Target, the VanZ-like domain-containing protein from Candidatus Rokubacteria bacterium: MGPTDWGPPVLWMGVILWFSSDAWSASHTGALLIPLLQWLLPSASSRQLVAFHAAIRKLAHLGEYAVLALLWYRALARGRDIGARAAAQWALAITVGWAAVDEGRQGLTTSRTPSPLDVAVDSVGGALALVAARIGGAIRARRRRAG

Starting binder, a 94-residue minibinder: DSEKFFEAVFYFLKDLFSILDIVDDVIDDYLDDDDDDDDDDKKLIKKILEKLEKFMSSMIKKHENSDNGSEYALLALKMAKFFLKVLKFFSLDD

A model of the two together, with the target as the first chain:
Amino acid sequence: MGPTDWGPPVLWMGVILWFSSDAWSASHTGALLIPLLQWLLPSASSRQLVAFHAAIRKLAHLGEYAVLALLWYRALARGRDIGARAAAQWALAITVGWAAVDEGRQGLTTSRTPSPLDVAVDSVGGALALVAARIGGAIRARRRRAG
Amino acid sequence: DSEKFFEAVFYFLKDLFSILDIVDDVIDDYLDDDDDDDDDDKKLIKKILEKLEKFMSSMIKKHENSDNGSEYALLALKMAKFFLKVLKFFSLDD
């Protein structure tokens, strides 16, 4: 298992921690995004702007861990010669574990309220990405047989 | 609170591994099928979505009846089931 296999997912794990730091807390991202959203949607109520901001944050969480799961899946399937089924299961385990570590770390800061929902959303995002990767692999395998 | 948080993540992880196993079992059946028609990809996706929806419904019920169930994990499962239902709807309309 070489650096080109494990390097990308380890780097992305660090990027996730950077985005979960106090620099990107809900209050700090709100200070940046809510004025932009109000400029784009001048008739939107404060309640609507807060809801859009929350939705953007949830989508970012889902995307972060979907990417992590795929990067670990790639690294394990390429670098460990353990088969796609096992690679997906280990990629999911690493992804869920990292989401729990990340959320547990956030519980140590007053700038961000810990949210078990974020762990659940992150885990679902990773699982869905792995399901898509397994389906794509099966379709490609079937096409090789047919062709 | 942190003990309950990590405990909820552990049980949720077990459920997610079951999801991957379900998908892989459907894939094994798909690859063993000798019938190579034009809609094979669509049939695979629909079968996986149906099996996952049934599993998610079962797990939601299990967590609703559990004394130690995480309310946040349950909400995430309900959201994921709703998303799978939407994907199934669009797949059937193709």
């Amino acid at each position: 298992m070489g650096p080109t296999d494990w390097g990308p997912p380890v780097l992305w794990m660090g990027v996730i921690l950077w985005f979960s730091s106090d620099a990107w807390s809900a209050s700090h991202t709100g200070a940046l995004l809510i004025p932009l959203l109000q400029w784009l949607l001048p008739s939107a109520s404060s309640r609507q702007l807060v809801a859009f901001h929350a939705a953007i944050r949830k989508l970012a969480h889902l995307g972060e861990y979907a990417v992590l799961a795929l990067l670990w899946y790639r690294a394990l399937a390429r670098g460990r010669d353990i088969g796609a089924r096992a690679a997906a299961q280990w990629a999911l385990a690493i992804t869920v574990g990292w989401a729990a570590v990340d959320e547990g770390r956030q519980g140590l800061t007053t700038s961000r309220t810990p949210s078990p929902l974020d762990v659940a959303v992150d885990s679902v995002g990773g699982a869905l990405a792995l399901v898509a990767a397994r389906i794509g692999g099966a379709i490609r395998a079937r096409r090789r047989r047919a062709g | 609170d942190s003990e309950k948080f990590f405990e909820a993540v552990f049980y949720f992880l077990k459920d997610l591994f079951s999801i991957l196993d379900i998908v892989d079992d459907v894939i094994d059946d798909y690859l063993d099928d000798d019938d190579d028609d034009d809609d094979d990809d669509k049939k695979l996706i629909k079968k996986i979505l149906e099996k996952l929806e049934k599993f998610m419904s079962s797990m939601i019920k299990k967590h609703e009846n559990s004394d130690n169930g995480s309310e946040y994990a349950l909400l995430a499962l309900k959201m994921a089931k709703f998303f799978l239902k939407v994907l199934k709807f669009f797949s059937l309309d193709d």

The site is a helical surface on the target with two characters. One part is greasy: L92, A93, V96 and A100 on one stretch, then P116, V119, A120, V124, L128, V131, I135 and A138 further along. The other is strongly basic, with R85, R134, R142, R143 and R145 around the edges. The binder's first helix does most of the work. F5, V9, F12, L16, F17 and L20 sit against the greasy part, D21, D24, D25 and D28 pair with target arginines, and Y30, L31 and D33 reach the R142/R145 end. Helices 2 and 3 add a few contacts, such as I48 on I135 and Y72 on P116.

Keep in mind that nothing here is measured: the structures are predicted, and the binding calls are read from the interfaces in those predictions. Each design below is compared with the template, meaning the best version so far.

**Design 1: positions 31, 72 and 73**

This one combines L31->M, Y72->E and A73->E. Verdict: a predicted equivalent binder, so the template stays as it is. At the end of helix 1, L31 lies against target R142, and its backbone hydrogen-bonds to R145. M31 keeps both and also touches A138 and A141. On helix 3, Y72 gives up its contact with P116 when it becomes E, while residue 73 has no steady target contact before or after. M is about as greasy as L, which probably explains why position 31 copes. With three substitutions together, though, a small gain could be hiding a small loss.

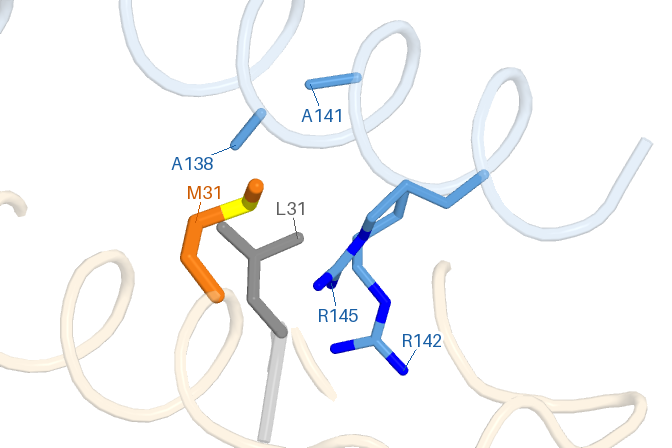
Close-up of L31->M near target residues A138, A141, R142 and R145, with the old side chain in gray, the new one in orange and the target in blue. Here and below, any dashes link polar atoms that lie close in one sampled model; the discussion ignores those that don't recur across predictions.

**Design 2: position 41**

The single substitution is D41->S, near the start of helix 2. It appears to be neutral for predicted binding, and the template is unchanged. D41 rests against target I139, and S41 does the same. The acid's charge goes, but the template shows no steady salt bridge from this residue, so there is probably little to lose.

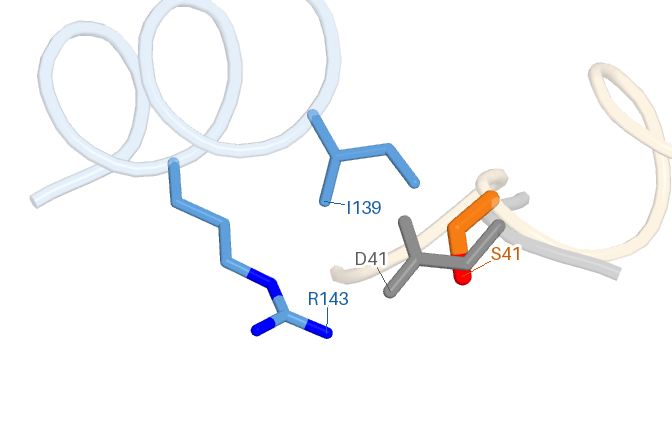
Close-up of D41->S near target residues I139 and R143.

**Design 3: position 31**

Here L31->V is tested by itself. The variant is predicted to be affinity-lowering, and the template is kept. L31 has its contact with target R142 and its backbone hydrogen bond to R145; V31 has only a faint touch on R145. V is shorter than L, so the likely reading is that it no longer fills the space. M at the same position, tested in company, held on to these contacts.

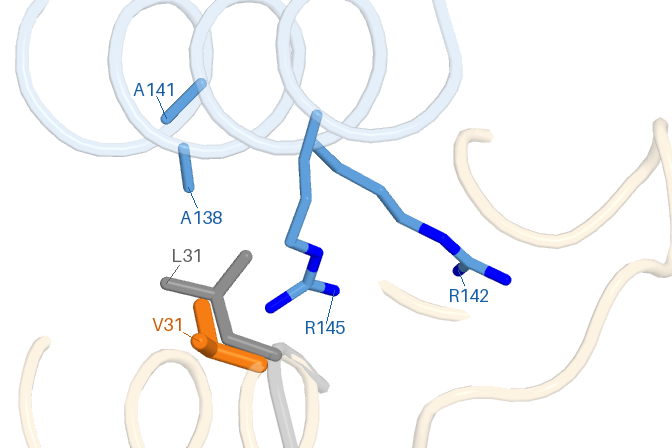
Close-up of L31->V near target residues A138, A141, R142 and R145.

**Design 4: positions 33, 34 and 44**

The set is D33->F, D34->Q and L44->I. Verdict: a predicted impaired binder, not carried forward. In the template, the backbone of D33 hydrogen-bonds to target R142 and R145, D34 lies loosely by the same two arginines, and L44 on helix 2 lightly touches I135, A138 and I139. In the variant, the model can't place the binder with any confidence, so there are no new contacts to interpret. Two acids are lost beside two arginines, which is a plausible cause, but the L44 change can't be ruled out.

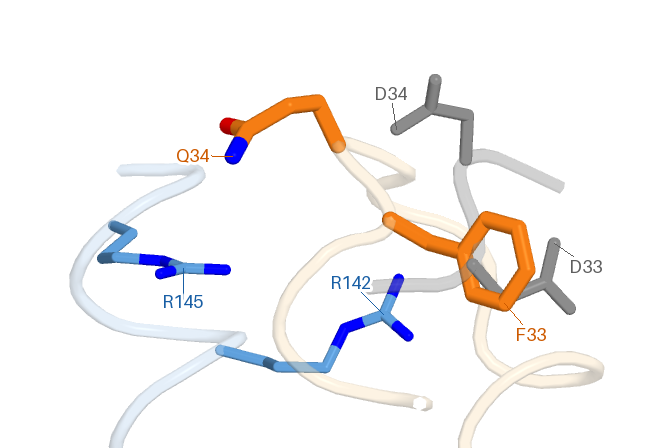
Close-up of D33->F and D34->Q near target residues R142 and R145.

**Design 5: position 44**

The substitution is L44->K, alone, on helix 2. It appears to compromise predicted binding severely, and the template stays. L44 has only light contact with target I135, A138 and I139, yet with K there the predicted docking is no longer reliable. The likely reason is charge: K is positive, its neighbors are greasy, and the nearby target side chains that do carry charge are arginines, which would repel it. A light contact on paper isn't always a free position.

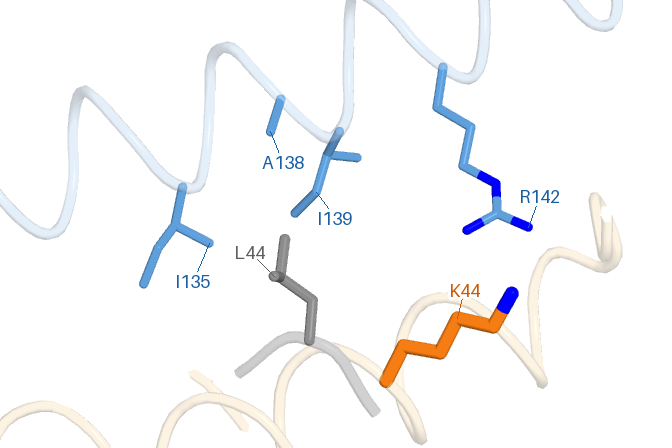
Close-up of L44->K near target residues I135, A138, I139 and R142.

**Design 6: position 20**

L20->P goes into the middle of helix 1. The variant is predicted to be affinity-lowering, so the template is retained. L20 sits on target A88, Q89 and L92; P20 keeps only Q89. New contacts appear elsewhere, from D40 to R142, I45 to I135 and L52 to V131, but they don't make up the difference. P is a poor fit inside a helix, so the damage probably comes from disturbing the helix as well as from the lost side chain.

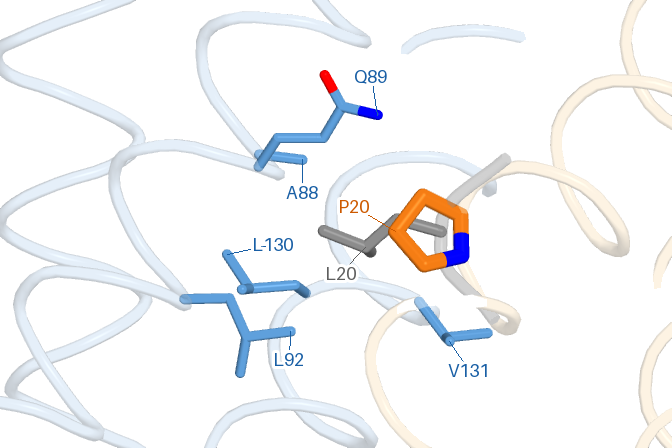
Close-up of L20->P near target residues A88, Q89, L92, L130 and V131.

**Design 7: position 33**

D33->E swaps one acid for a slightly longer one near the end of helix 1. Verdict: a predicted equivalent binder, with no change to the template. The backbone of D33 hydrogen-bonds to both R142 and R145 on the target, while that of E33 keeps only the bond to R145. The negative charge is preserved in a basic neighborhood, which may be why losing one bond costs nothing visible.

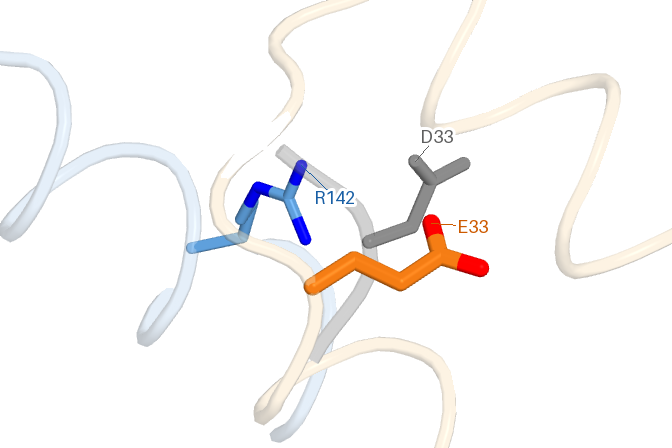
Close-up of D33->E near target residue R142.

**Design 8: positions 27, 35 and 48**

This design joins I27->M, D35->E and I48->Q. Together they appear to compromise predicted binding badly, and none is kept. In the template, I27 on helix 1 packs against target R134 and A138, I48 on helix 2 covers I135, and the backbone of D35 in the loop hydrogen-bonds to R142. The variant has no trustworthy docked arrangement, so no contacts can be compared. Putting polar Q against greasy I135 is the obvious suspect, but the design doesn't separate it from the other two.

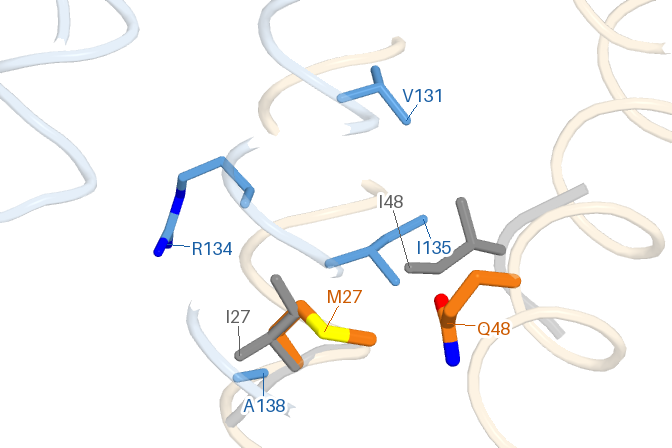
Close-up of I27->M and I48->Q near target residues V131, R134, I135 and A138.

**Design 9: position 12**

F12->T replaces a large aromatic with a small polar residue on helix 1. The variant is predicted to be affinity-enhancing, and it becomes the new template. F12 sits on target A120, whereas T12 makes only slight contact with A120 and S123. Elsewhere, A8 gains P116, while L20 loses Q89 and L31 loses R142. That tally doesn't explain the improvement. What can be said is that the bulk of F isn't needed at this position.

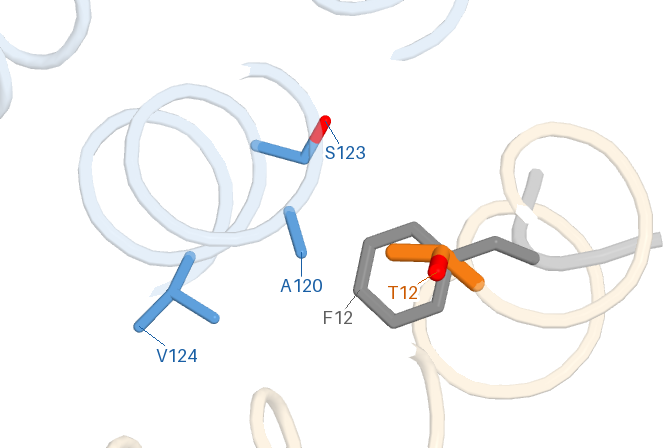
Close-up of F12->T near target residues A120, S123 and V124.

**Design 10: position 13**

The next substitution, on the T12 template, is L13->H. Verdict: a predicted impaired binder, and the template stands. L13 lies against target L92 and V96; H13 touches A93 and V96 but gives up L92. L16, L20 and L31 each pick up a contact, on V124, Q89 and R142, without rescuing the design. H is more polar than L, which probably suits this greasy patch poorly.

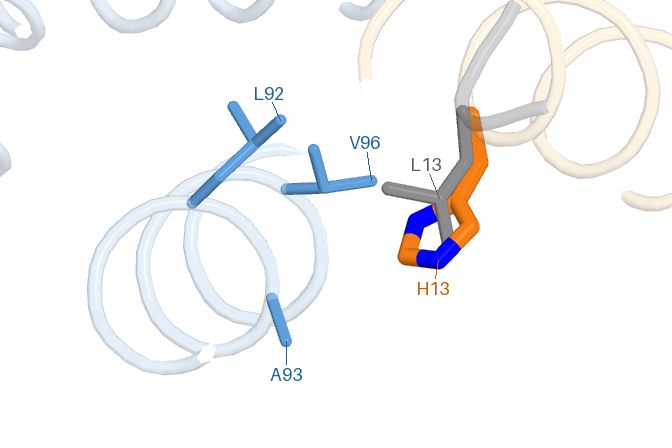
Close-up of L13->H near target residues L92, A93 and V96.

**Design 11: positions 17, 30 and 31**

Three helix 1 substitutions come together: F17->L, Y30->F and L31->D. As a set they appear to be neutral for predicted binding, so the template isn't updated. L17 keeps target Q89 and L92 but drops A93. F30 still touches R142, without the contact to A138 or the backbone hydrogen bond that Y30 had. D31 trades its contacts with A138 and R145 for a salt bridge to R142, as expected of an acid among arginines. The backbone bonds of D33 to R142 and R145 disappear, so gains and losses may simply cancel.

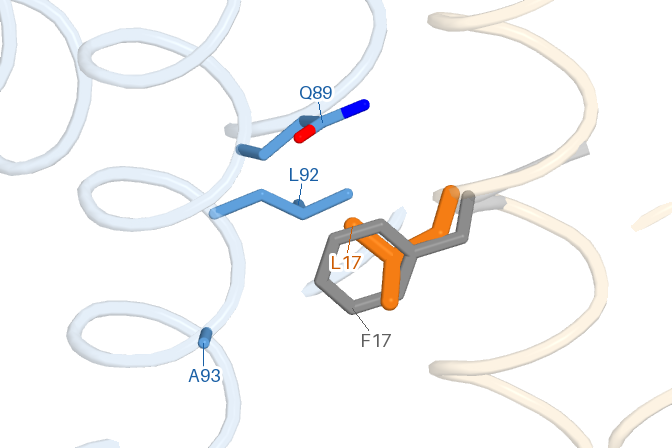
Close-up of F17->L near target residues Q89, L92 and A93.

**Design 12: positions 30, 41 and 44**

This set is Y30->F, D41->H and L44->F. The variant is predicted to be affinity-preserving, and the template remains. F30 keeps A138, R142 and the backbone hydrogen bond, and adds I139. H41 still rests on I139 but loses the salt bridge that D41 makes with target R143 in this template. F44 turns a light touch on I135, A138 and I139 into firm packing. A larger greasy residue seems tolerable at 44, though its gain may be offset by the lost charge pair at 41.

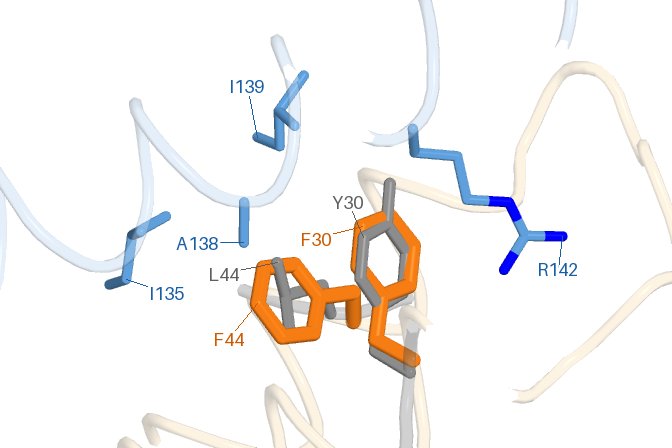
Close-up of Y30->F and L44->F near target residues I135, A138, I139 and R142.

**Design 13: position 27**

I27->E is a single substitution on helix 1. Verdict: a severely impaired binder, by prediction, and the template is kept. I27 packs against target R134 and A138; with E27, the model finds no dependable placement for the binder. An acid near R134 might sound attractive, but D24 already pairs with that arginine. The likelier story is that position 27 needs a greasy side chain, and a charge is costly to bury there.

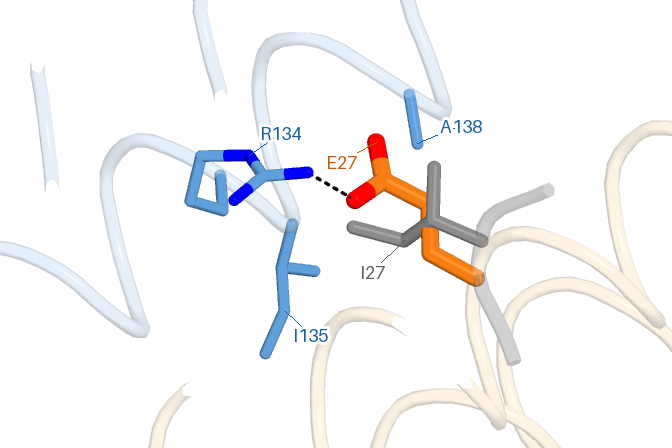
Close-up of I27->E near target residues R134, I135 and A138.

**Design 14: positions 5, 8 and 44**

The trio is F5->I, A8->V and L44->V. It appears to compromise predicted binding, and the template is unchanged. F5, near the start of helix 1, covers target A100, E103, P114, P116 and V119; the smaller I5 loses P114 and V119. V8 does better than A8, adding V119 and A120 to P116. V44 loses the light contacts of L44. Reduced size at 5 and 44 is a reasonable explanation, but the design can't say which matters more.

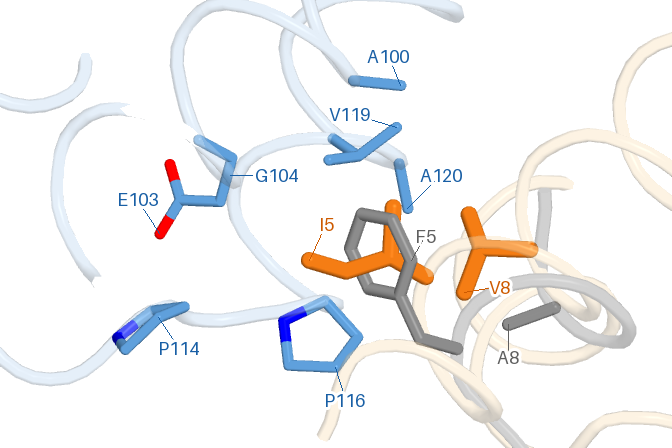
Close-up of F5->I and A8->V near target residues A100, E103, G104, P114, P116, V119 and A120.

**Design 15: positions 30, 41 and 72**

Here Y30->E, D41->T and Y72->V are combined. The variant is predicted to be affinity-preserving, so the template carries on as before. E30 loses the side-chain packing on target A138 and R142 but keeps the backbone hydrogen bond to R142. T41 stays on I139 without the salt bridge to R143. V72, on helix 3, keeps P116 and loses L117. Several contacts go, and only one is gained, L16 on V124, so the contacts don't really explain why the prediction holds steady.

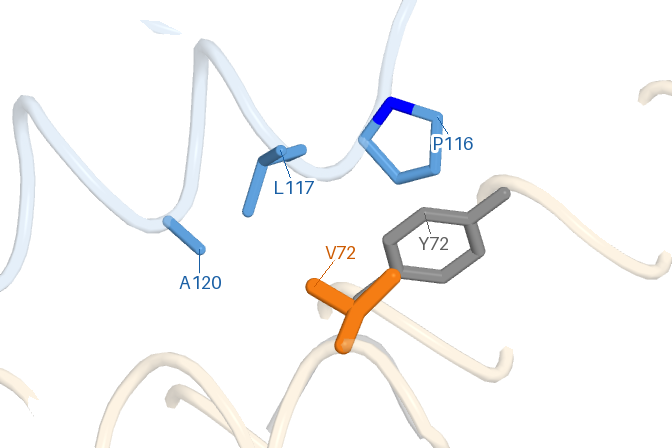
Close-up of Y72->V near target residues P116, L117 and A120.

**Design 16: positions 17, 31 and 33**

This design has F17->L, L31->D and D33->S. Verdict: a predicted improved binder, and all three join T12 in the new template. L17 keeps target Q89 and L92, D31 forms a salt bridge with R145, and S33 has no steady contact where the backbone of D33 had bonded to R142 and R145. D40 gains R142, L13 gains A93 and L20 gains V131, while Y30 loses its packing. The new charge pair at 31 probably helps. Still, F17->L and L31->D were also in Design 11, which was neutral alongside Y30->F, so the credit belongs to the set.

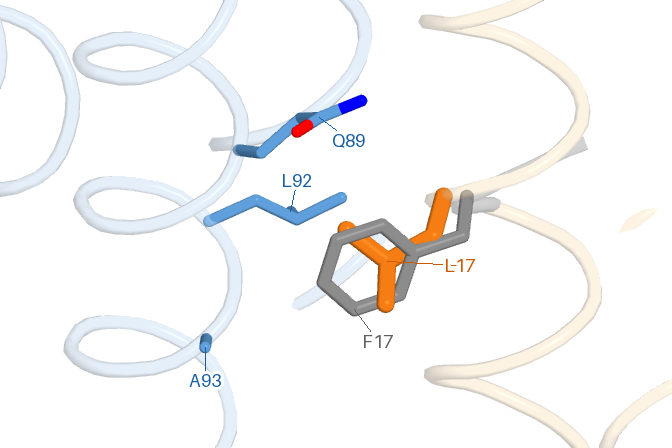
Close-up of F17->L near target residues Q89, L92 and A93.

**Design 17: position 2**

S2->E sits at the very start of helix 1. It appears to be neutral for predicted binding, and the template is kept. Neither S2 nor E2 has a steady contact with the target, so a new charge there probably has little to act on.

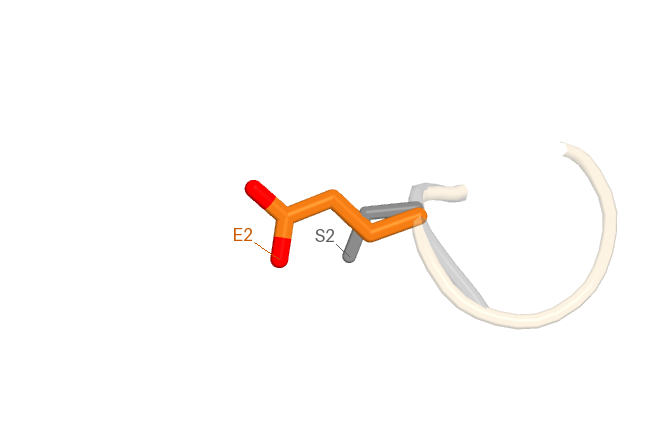
Close-up of S2->E, with no target residue close enough to be drawn.

**Where it ends up**

The overall best is the template from Design 16, carrying F12->T, F17->L, L31->D and D33->S. It is predicted to be far better than the starting binder, with a confidently modelled interface.

Final binder: DSEKFFEAVFYTLKDLLSILDIVDDVIDDYDDSDDDDDDDDKKLIKKILEKLEKFMSSMIKKHENSDNGSEYALLALKMAKFFLKVLKFFSLDD

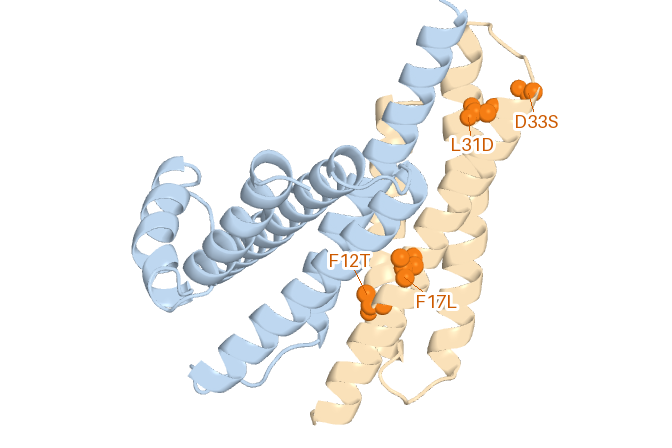
The whole final complex, with the target in pale blue, the binder in pale orange and the side chains that differ from the start as orange spheres.

**What this target wants from a binder**

The predictions favor a greasy stripe along helix 1, with acids beside it. L13, L20 and I27 should stay greasy: H at 13, P at 20 and E at 27 each hurt when tested alone. F5 has the broadest contact near P116, and a smaller residue there appeared only in a weaker set. Bigger isn't always better, since T at 12 helps by itself and L at 17 is at least tolerated in company.

On helix 2, keep 44 greasy and avoid K. F is tolerated there within a neutral set, while I and V appear only in weaker ones. I48 covers I135, and its one replacement, Q, came in a failed set, so leaving it greasy is the cautious choice.

Around the arginines, use acids. D21, D24, D25 and D28 pair with R85 or R134 and were never varied, so their value is inferred from contacts alone. At 31, D gains a salt bridge and belongs to the best set, M is tolerated in company, and V by itself is worse. Not every acid is essential: S at 41 and E at 33 are neutral alone, and S at 33 sits in the best design. Positions 30 and 72 also look forgiving, though they were only changed alongside others. Above all, avoid placing a positive charge near this basic surface, or a break in helix 1.